# Side-chain replacements in a nanobody against a CopG family transcriptional regulator

The nanobody covered a helix and the adjoining strand of a CopG family transcriptional regulator. The helix offered mostly polar and acidic side chains, while the strand offered a backbone edge and several hydrophobic side chains.

Target sequence: MNRKIGIVGIIVAERNKNAPLVNQILSEHAEIILARMGIPQKETDTGFISLFVEGNTDRIGSLTGKLGMIKGVTVKSLLISEKEKK

Starting nanobody: QVQLVETGGGLVQTGGSLRLSCKASGRTFTILTSGWFRQAPGKERDFVAKIYVLSGRTTYADSVKGRFTISRDNASNMVYLLMNNLKPEDTAVYYCAAVVSIRINPYVELIKKYWGQGTQVTVSS

This is the structural model for those sequences.
Amino acid sequence: MNRKIGIVGIIVAERNKNAPLVNQILSEHAEIILARMGIPQKETDTGFISLFVEGNTDRIGSLTGKLGMIKGVTVKSLLISEKEKK
Amino acid sequence: QVQLVETGGGLVQTGGSLRLSCKASGRTFTILTSGWFRQAPGKERDFVAKIYVLSGRTTYADSVKGRFTISRDNASNMVYLLMNNLKPEDTAVYYCAAVVSIRINPYVELIKKYWGQGTQVTVSS
Repeated sequence: MNRKIGIVGIIVAERNKNAPLVNQILSEHAEIILARMGIPQKETDTGFISLFVEGNTDRIGSLTGKLGMIKGVTVKSLLISEKEKK
Repeated sequence: QVQLVETGGGLVQTGGSLRLSCKASGRTFTILTSGWFRQAPGKERDFVAKIYVLSGRTTYADSVKGRFTISRDNASNMVYLLMNNLKPEDTAVYYCAAVVSIRINPYVELIKKYWGQGTQVTVSS
């Protein structure tokens, strides 16, 4: 019931300043991340990160919530409910 | 591919101590978290302890707080579980686990979880 699968898109403005905390948050939620793609845009000091995620709603919410609290970081997700495996 | 191998299990008296070790080996990988789980006879596999490699932060199951300590040697890719004041209810097979990043190109990382094969800990009364 509470498992979700989907994608999380992250735009990191002021990437030189913000990337360390963003990377720390991502590493602490690694158990719900299946794959990560990252592309820098150095002309604007901006990073674009895409995640494929699978996990319970609370852990995905923790990830997106903590990222969204960082000034200059925008987070959006597209999630689908998944049947819980036993 | 990554292999996890546990050592240090054995038989110990109530009140005693053991130190479990887990070595991660393989080609080109980065460990993001390491942890320990255990499974007692007839029971489900339970979380014991976890350490986040980048921050050093640790978490523990309530039943082992104050008695067990997880630690890590980053240079050797070793993770340890020091178990003090052992009780008969700590008897279980202990499994090492790791969440690992594998970079497949400059832009993409895969995140995978690996398990060891387990080491037996038996605490006699």

All structures and effects on binding came from computation, and none was measured. Residues are numbered sequentially along each chain, without an antibody numbering scheme.

At the start, the binder's CDR1 and CDR2 loops lay against the target helix around Gln24, Glu28 and Ala30. CDR3 formed backbone hydrogen bonds with target Leu34, Arg36 and Gly38. Each design was compared with the parent, the best sequence up to that point.

## Design 1: Y52T

Y52T in CDR2 was predicted to weaken binding. The tyrosine had rested against target Glu28. Threonine touched both Ser27 and Glu28, but probably covered them less well than a ring. Binder Leu32 gained a backbone hydrogen bond to Ser27, while binder Lys50 came near the like-charged target Arg59.

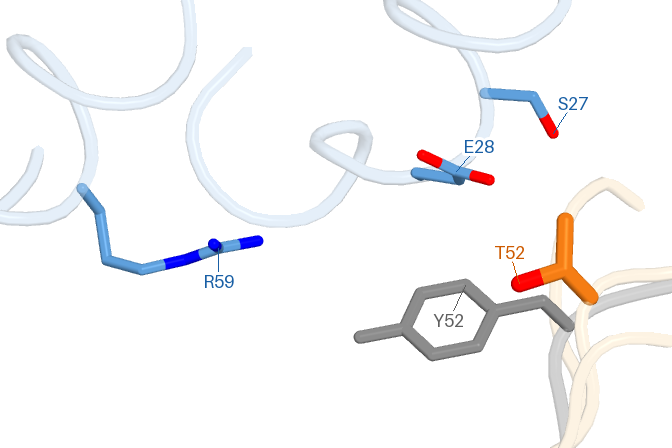
Y52T with target Ser27, Glu28 and Arg59; in close-ups the old side chain is gray, the new one orange and the target's residues blue. These views use one predicted model apiece and draw its polar contacts as dashes; the text follows the consensus of the predictions, so the two can differ.

## Design 2: E109P

E109P in CDR3 was predicted to weaken binding greatly. The glutamate's backbone had hydrogen-bonded to target Arg36, and with proline no reliable binding arrangement emerged. Proline lacks an amide hydrogen and restricts the backbone, so it probably disrupted the strand pairing.

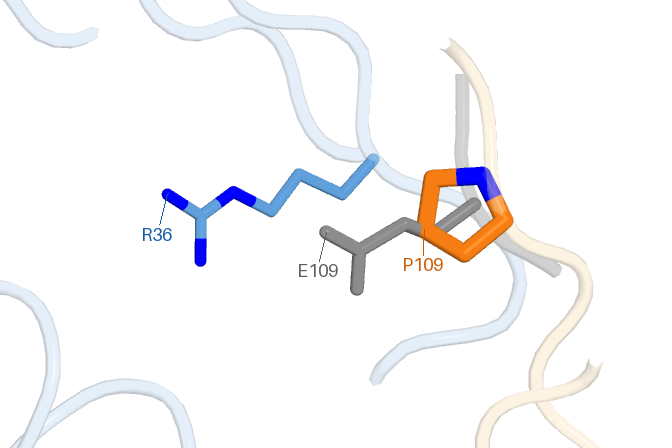
E109P laid onto the parent's pose, with target Arg36.

## Design 3: S55D

With S55D in CDR2, the nanobody was predicted to bind more weakly. A hydrogen bond to target Glu28 gave way to two neighboring negative charges, which likely repelled each other. Binder Arg57 came against Glu28, but binder Leu32 lost contact with target Ala30.

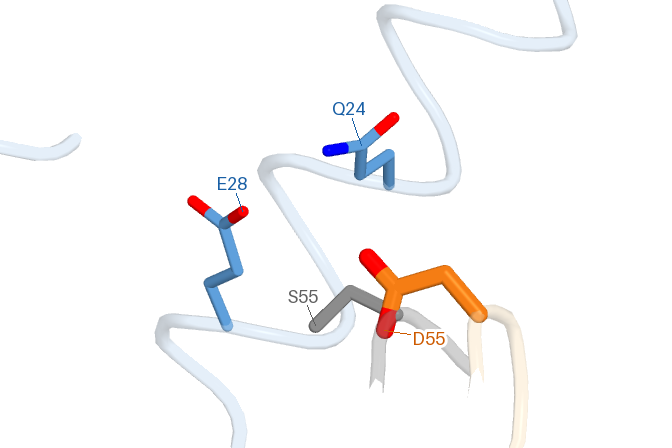
S55D with target Gln24 and Glu28.

## Design 4: L32V and E109Q

Together, L32V and E109Q were predicted to strengthen binding. In CDR1, valine touched target Ser27 as well as Ala30, where leucine had met only Ala30. Gln109 kept the backbone bond to target Arg36, although binder Ser55 lost its bond to Glu28. Neither replacement could be credited alone, and both entered the new parent.

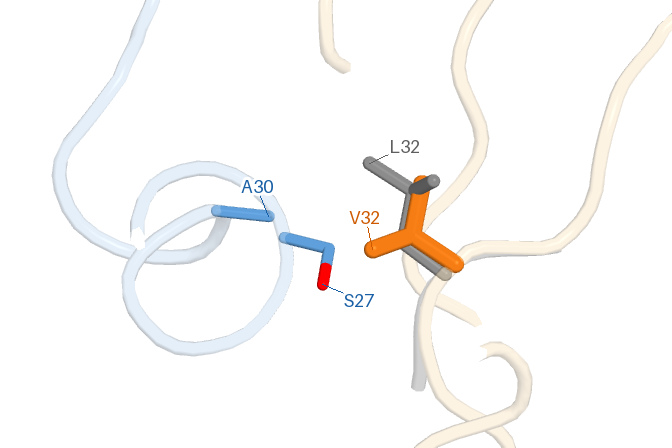
L32V with target Ser27 and Ala30.

## Design 5: L54R and V108A

Weaker binding was predicted for L54R with V108A. In CDR2, leucine had lain against target Gln24, whereas arginine only grazed Ser27. In CDR3, alanine scarcely reached target Arg36 or Met37, the valine's former partner. Either loss of hydrophobic packing could have been responsible.

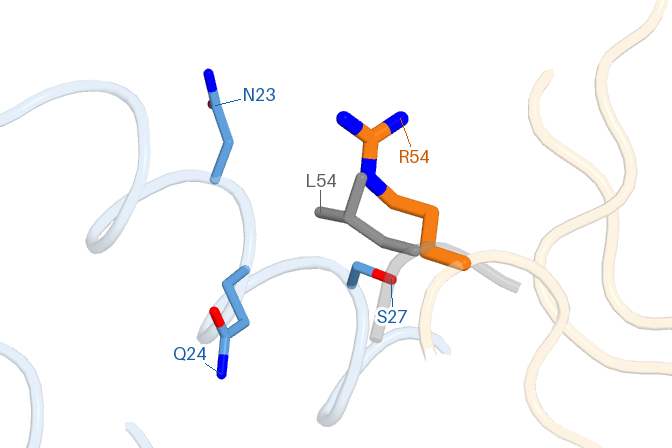
L54R with target Asn23, Gln24 and Ser27.

## Design 6: Y52K and L54Q

The pair Y52K and L54Q was predicted to bind much more weakly. Lys52 stayed against target Glu28 and hydrogen-bonded to its backbone, and binder Arg57 gained a salt bridge to it. Gln54, however, only brushed the helix where leucine had packed against Gln24. The new polar contacts apparently could not make up for losing the ring and the leucine.

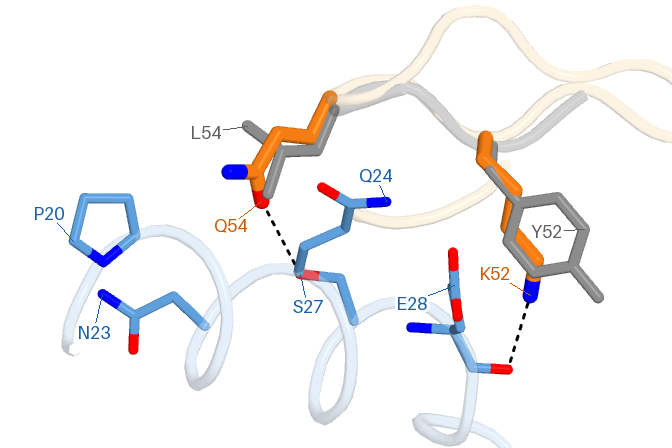
Y52K and L54Q with target Pro20, Asn23, Gln24, Ser27 and Glu28.

## Design 7: T33D and L110W

T33D with L110W was predicted to weaken binding. Binder Thr33 had hardly touched target Ser27, and aspartate put a negative charge near target Glu31. Trp110 settled against target Ala35, which leucine had only skimmed, and binder Arg57 formed a salt bridge with Glu28. Repulsion from Glu31 may have outweighed these gains, though the tryptophan could also have carried a cost.

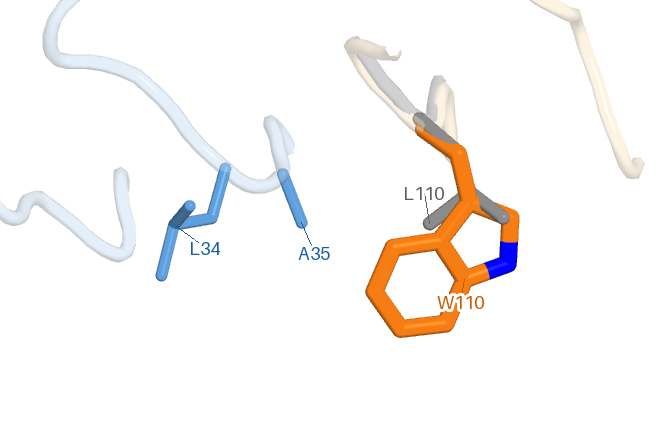
L110W with target Leu34 and Ala35.

## Design 8: V32N

V32N was predicted to strengthen binding. Asparagine kept the valine's packing on target Ser27 and Ala30 and added a hydrogen bond to Ser27. Nearby, binder Leu54 reached Ser27, Ser55 regained its bond to target Glu28, and Arg57 formed a salt bridge with Glu28. The compact amide seemed to suit this partly polar spot and may have helped seat CDR2. This design became the parent.

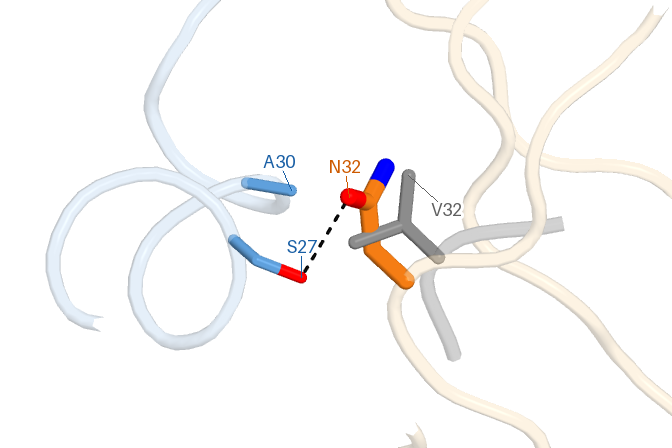
V32N with target Ser27 and Ala30.

## Design 9: N32D and Q109E

Combining N32D and Q109E gave weaker predicted binding. Asp32 kept the same contacts with target Ser27 and Ala30, and Glu109 kept the backbone bond to Arg36, so the contacts did not explain the result. Added negative charge near an acidic helix was one possible cause.

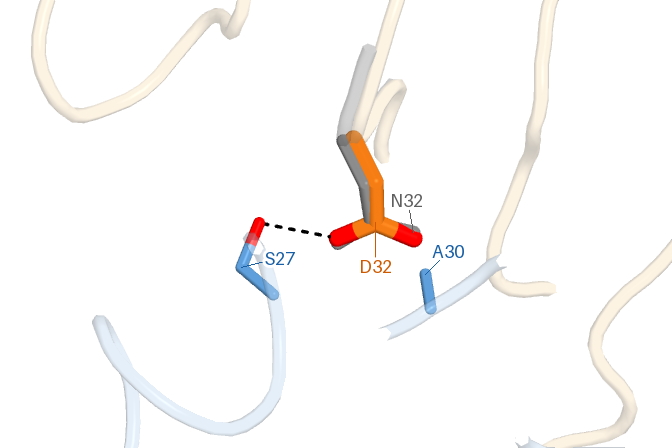
N32D with target Ser27 and Ala30.

## Design 10: T33I and L54I

The nanobody carrying T33I and L54I was predicted to bind more tightly. Binder Ile33 packed against target Glu31, where threonine had made only a glancing contact with Ser27. Ile54 kept the leucine's contacts with Gln24 and Ser27. Glu31 also gained a salt bridge from binder Lys50 and packing from binder Val99. Fuller engagement of Glu31 plausibly explained the gain, although the two replacements were not separated. Both were carried into the new parent.

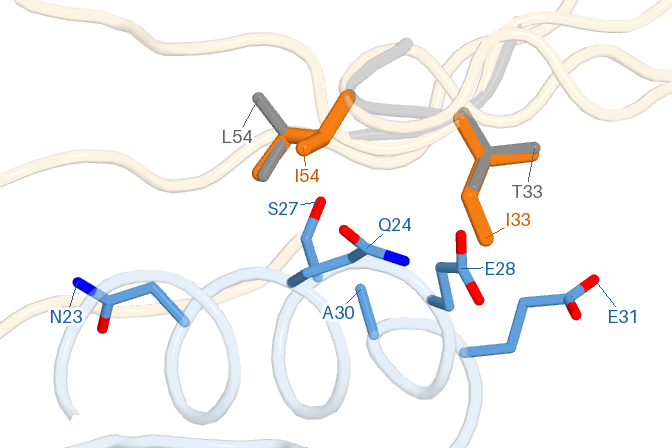
L54I and T33I with target Asn23, Gln24, Ser27, Glu28, Ala30 and Glu31.

## Design 11: V108E

A large weakening of binding was predicted for V108E. Valine had rested on target Met37, and the glutamate variant could not be placed with confidence. A charged group was probably a poor neighbor for the hydrophobic methionine.

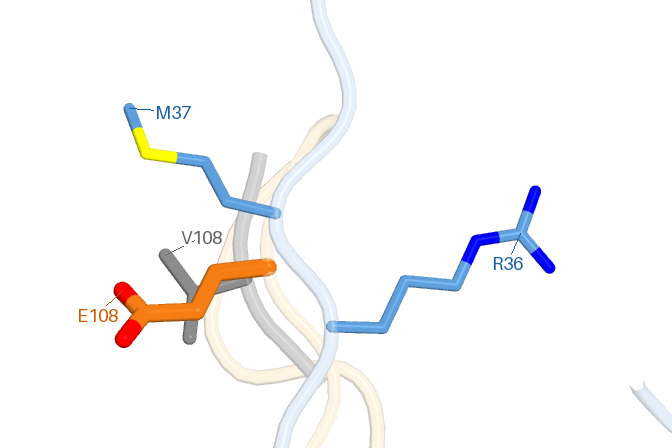
V108E laid onto the parent's pose, with target Arg36 and Met37.

## Design 12: N32Y and L110K

N32Y with L110K was predicted to weaken binding. Tyrosine still covered target Ser27 and Ala30 but lacked the asparagine's hydrogen bond. Lys110, like leucine, made little contact with target Leu34 and Ala35. Binder Val99 lost contact with Glu31 and binder Ile111 with Ala35, suggesting a looser fit.

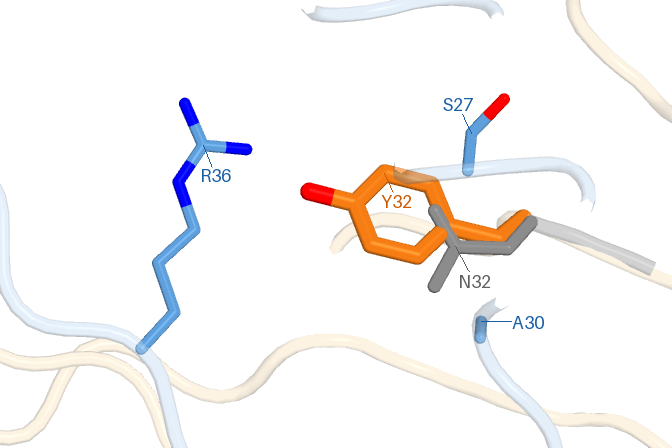
N32Y with target Ser27, Ala30 and Arg36.

## Design 13: Y52F

Y52F left predicted binding essentially unchanged. Phenylalanine lay against target Glu28 as tyrosine had, suggesting that the ring mattered more than its hydroxyl. The parent kept Tyr52.

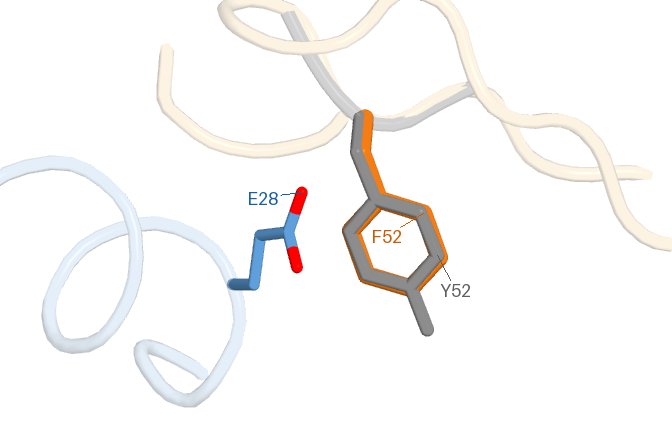
Y52F with target Glu28.

## Design 14: N32S and I54T

With N32S and I54T, binding was predicted to be far weaker. Ser32 lost the hydrogen bond to target Ser27 and hardly reached that residue or Ala30. Thr54 hydrogen-bonded to Ser27 but gave up the packing on Gln24 and Ser27, and binder Lys50 lost its salt bridge to Glu31. The smaller side chains probably left the helix poorly covered.

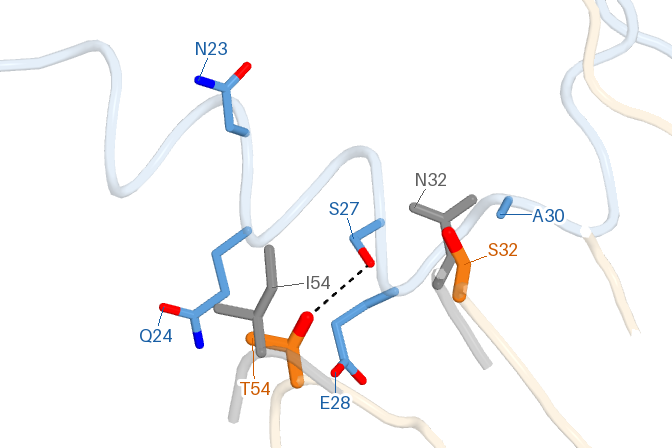
I54T and N32S with target Asn23, Gln24, Ser27, Glu28 and Ala30.

## Design 15: N32R

N32R was predicted to weaken binding. Arginine retained packing on target Ser27 and Ala30, but lost the hydrogen bond and approached the like-charged target Arg36. Binder Ile33 and Lys50 both lost contact with Glu31. Despite the acidic helix, a long positive side chain seemed ill suited to this position.

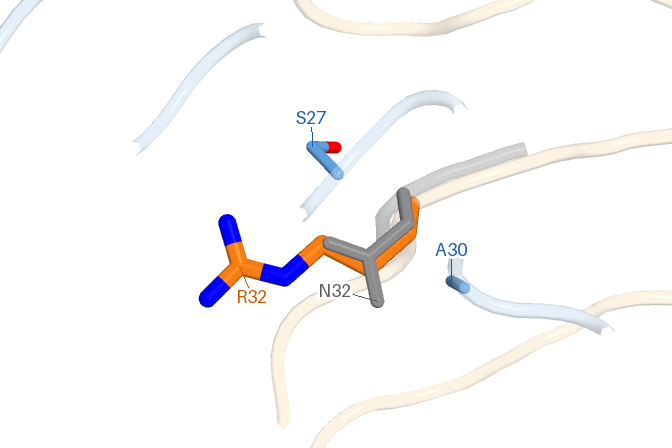
N32R with target Ser27 and Ala30.

## Design 16: Y107L and V108L

Predicted binding stayed about the same with Y107L and V108L. Leu107 lost the tyrosine's contact with target Met37 but kept the backbone bond to Gly38, while Leu108 took over the valine's packing on Met37. This stretch appeared to tolerate other hydrophobic side chains. The parent was retained.

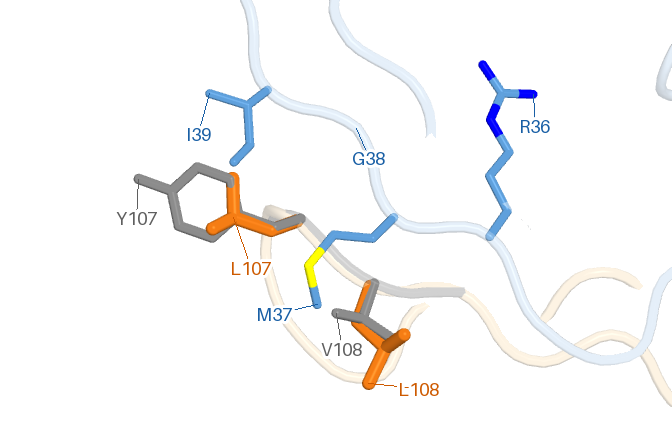
Y107L and V108L with target Arg36, Met37, Gly38 and Ile39.

## Design 17: I54N and L110R

The design with I54N and L110R was predicted to bind more weakly. Asn54 traded packing on target Gln24 and Ser27 for a hydrogen bond to Ser27. Arg110 remained as marginal to target Leu34 and Ala35 as leucine had been. Lost packing at position 54 was the likelier cause, though it was not isolated.

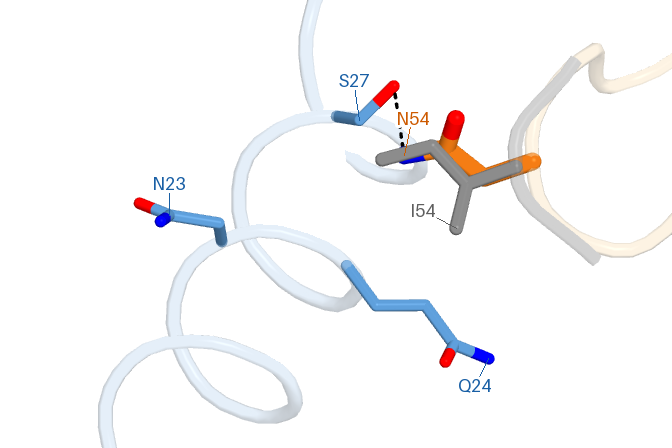
I54N with target Asn23, Gln24 and Ser27.

## The best design and the target's preferences

Design 10 was the best overall. It differed from the start by L32N, T33I, L54I and E109Q, and was predicted to bind much more tightly, with a confidently modelled interface.

Final nanobody: QVQLVETGGGLVQTGGSLRLSCKASGRTFTINISGWFRQAPGKERDFVAKIYVISGRTTYADSVKGRFTISRDNASNMVYLLMNNLKPEDTAVYYCAAVVSIRINPYVQLIKKYWGQGTQVTVSS

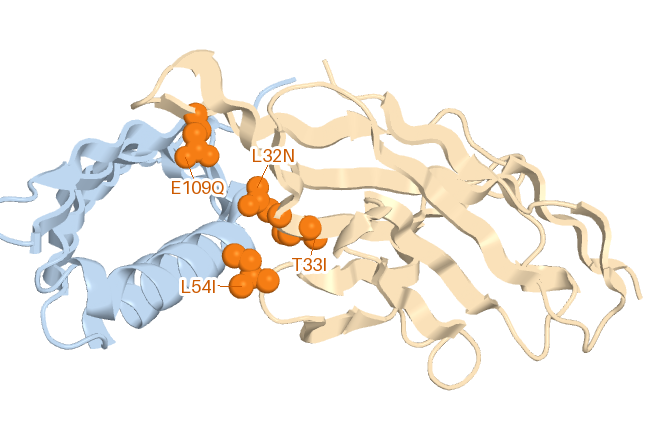
The final complex, with the target pale blue, the binder pale orange and the side chains that differ from the start as orange spheres.

Along the target strand, the predictions favored backbone pairing from binder positions 107, 109 and 111 to Gly38, Arg36 and Leu34. They also favored a hydrophobic residue at 108 against target Met37. Binder Ile111, never varied, packed against target Ala30 and Ile33 through Ala35.

On the helix, they favored asparagine at binder position 32, bonded to target Ser27, and an aromatic ring at 52 against Glu28. Branched hydrophobic residues at 33 and 54 appeared to suit target Glu31 and Gln24, respectively, though that evidence came from paired replacements. Binder Ser55 and Arg57 supplied polar partners for Glu28, as Lys50 did for Glu31.

The predictions argued most strongly against proline at binder position 109 and glutamate at 108. They also disfavored arginine at 32 and acidic residues facing the helix, most clearly at 55. Every design with a polar residue at 54 or a replacement at 110 was predicted to bind more weakly, although each carried a second change.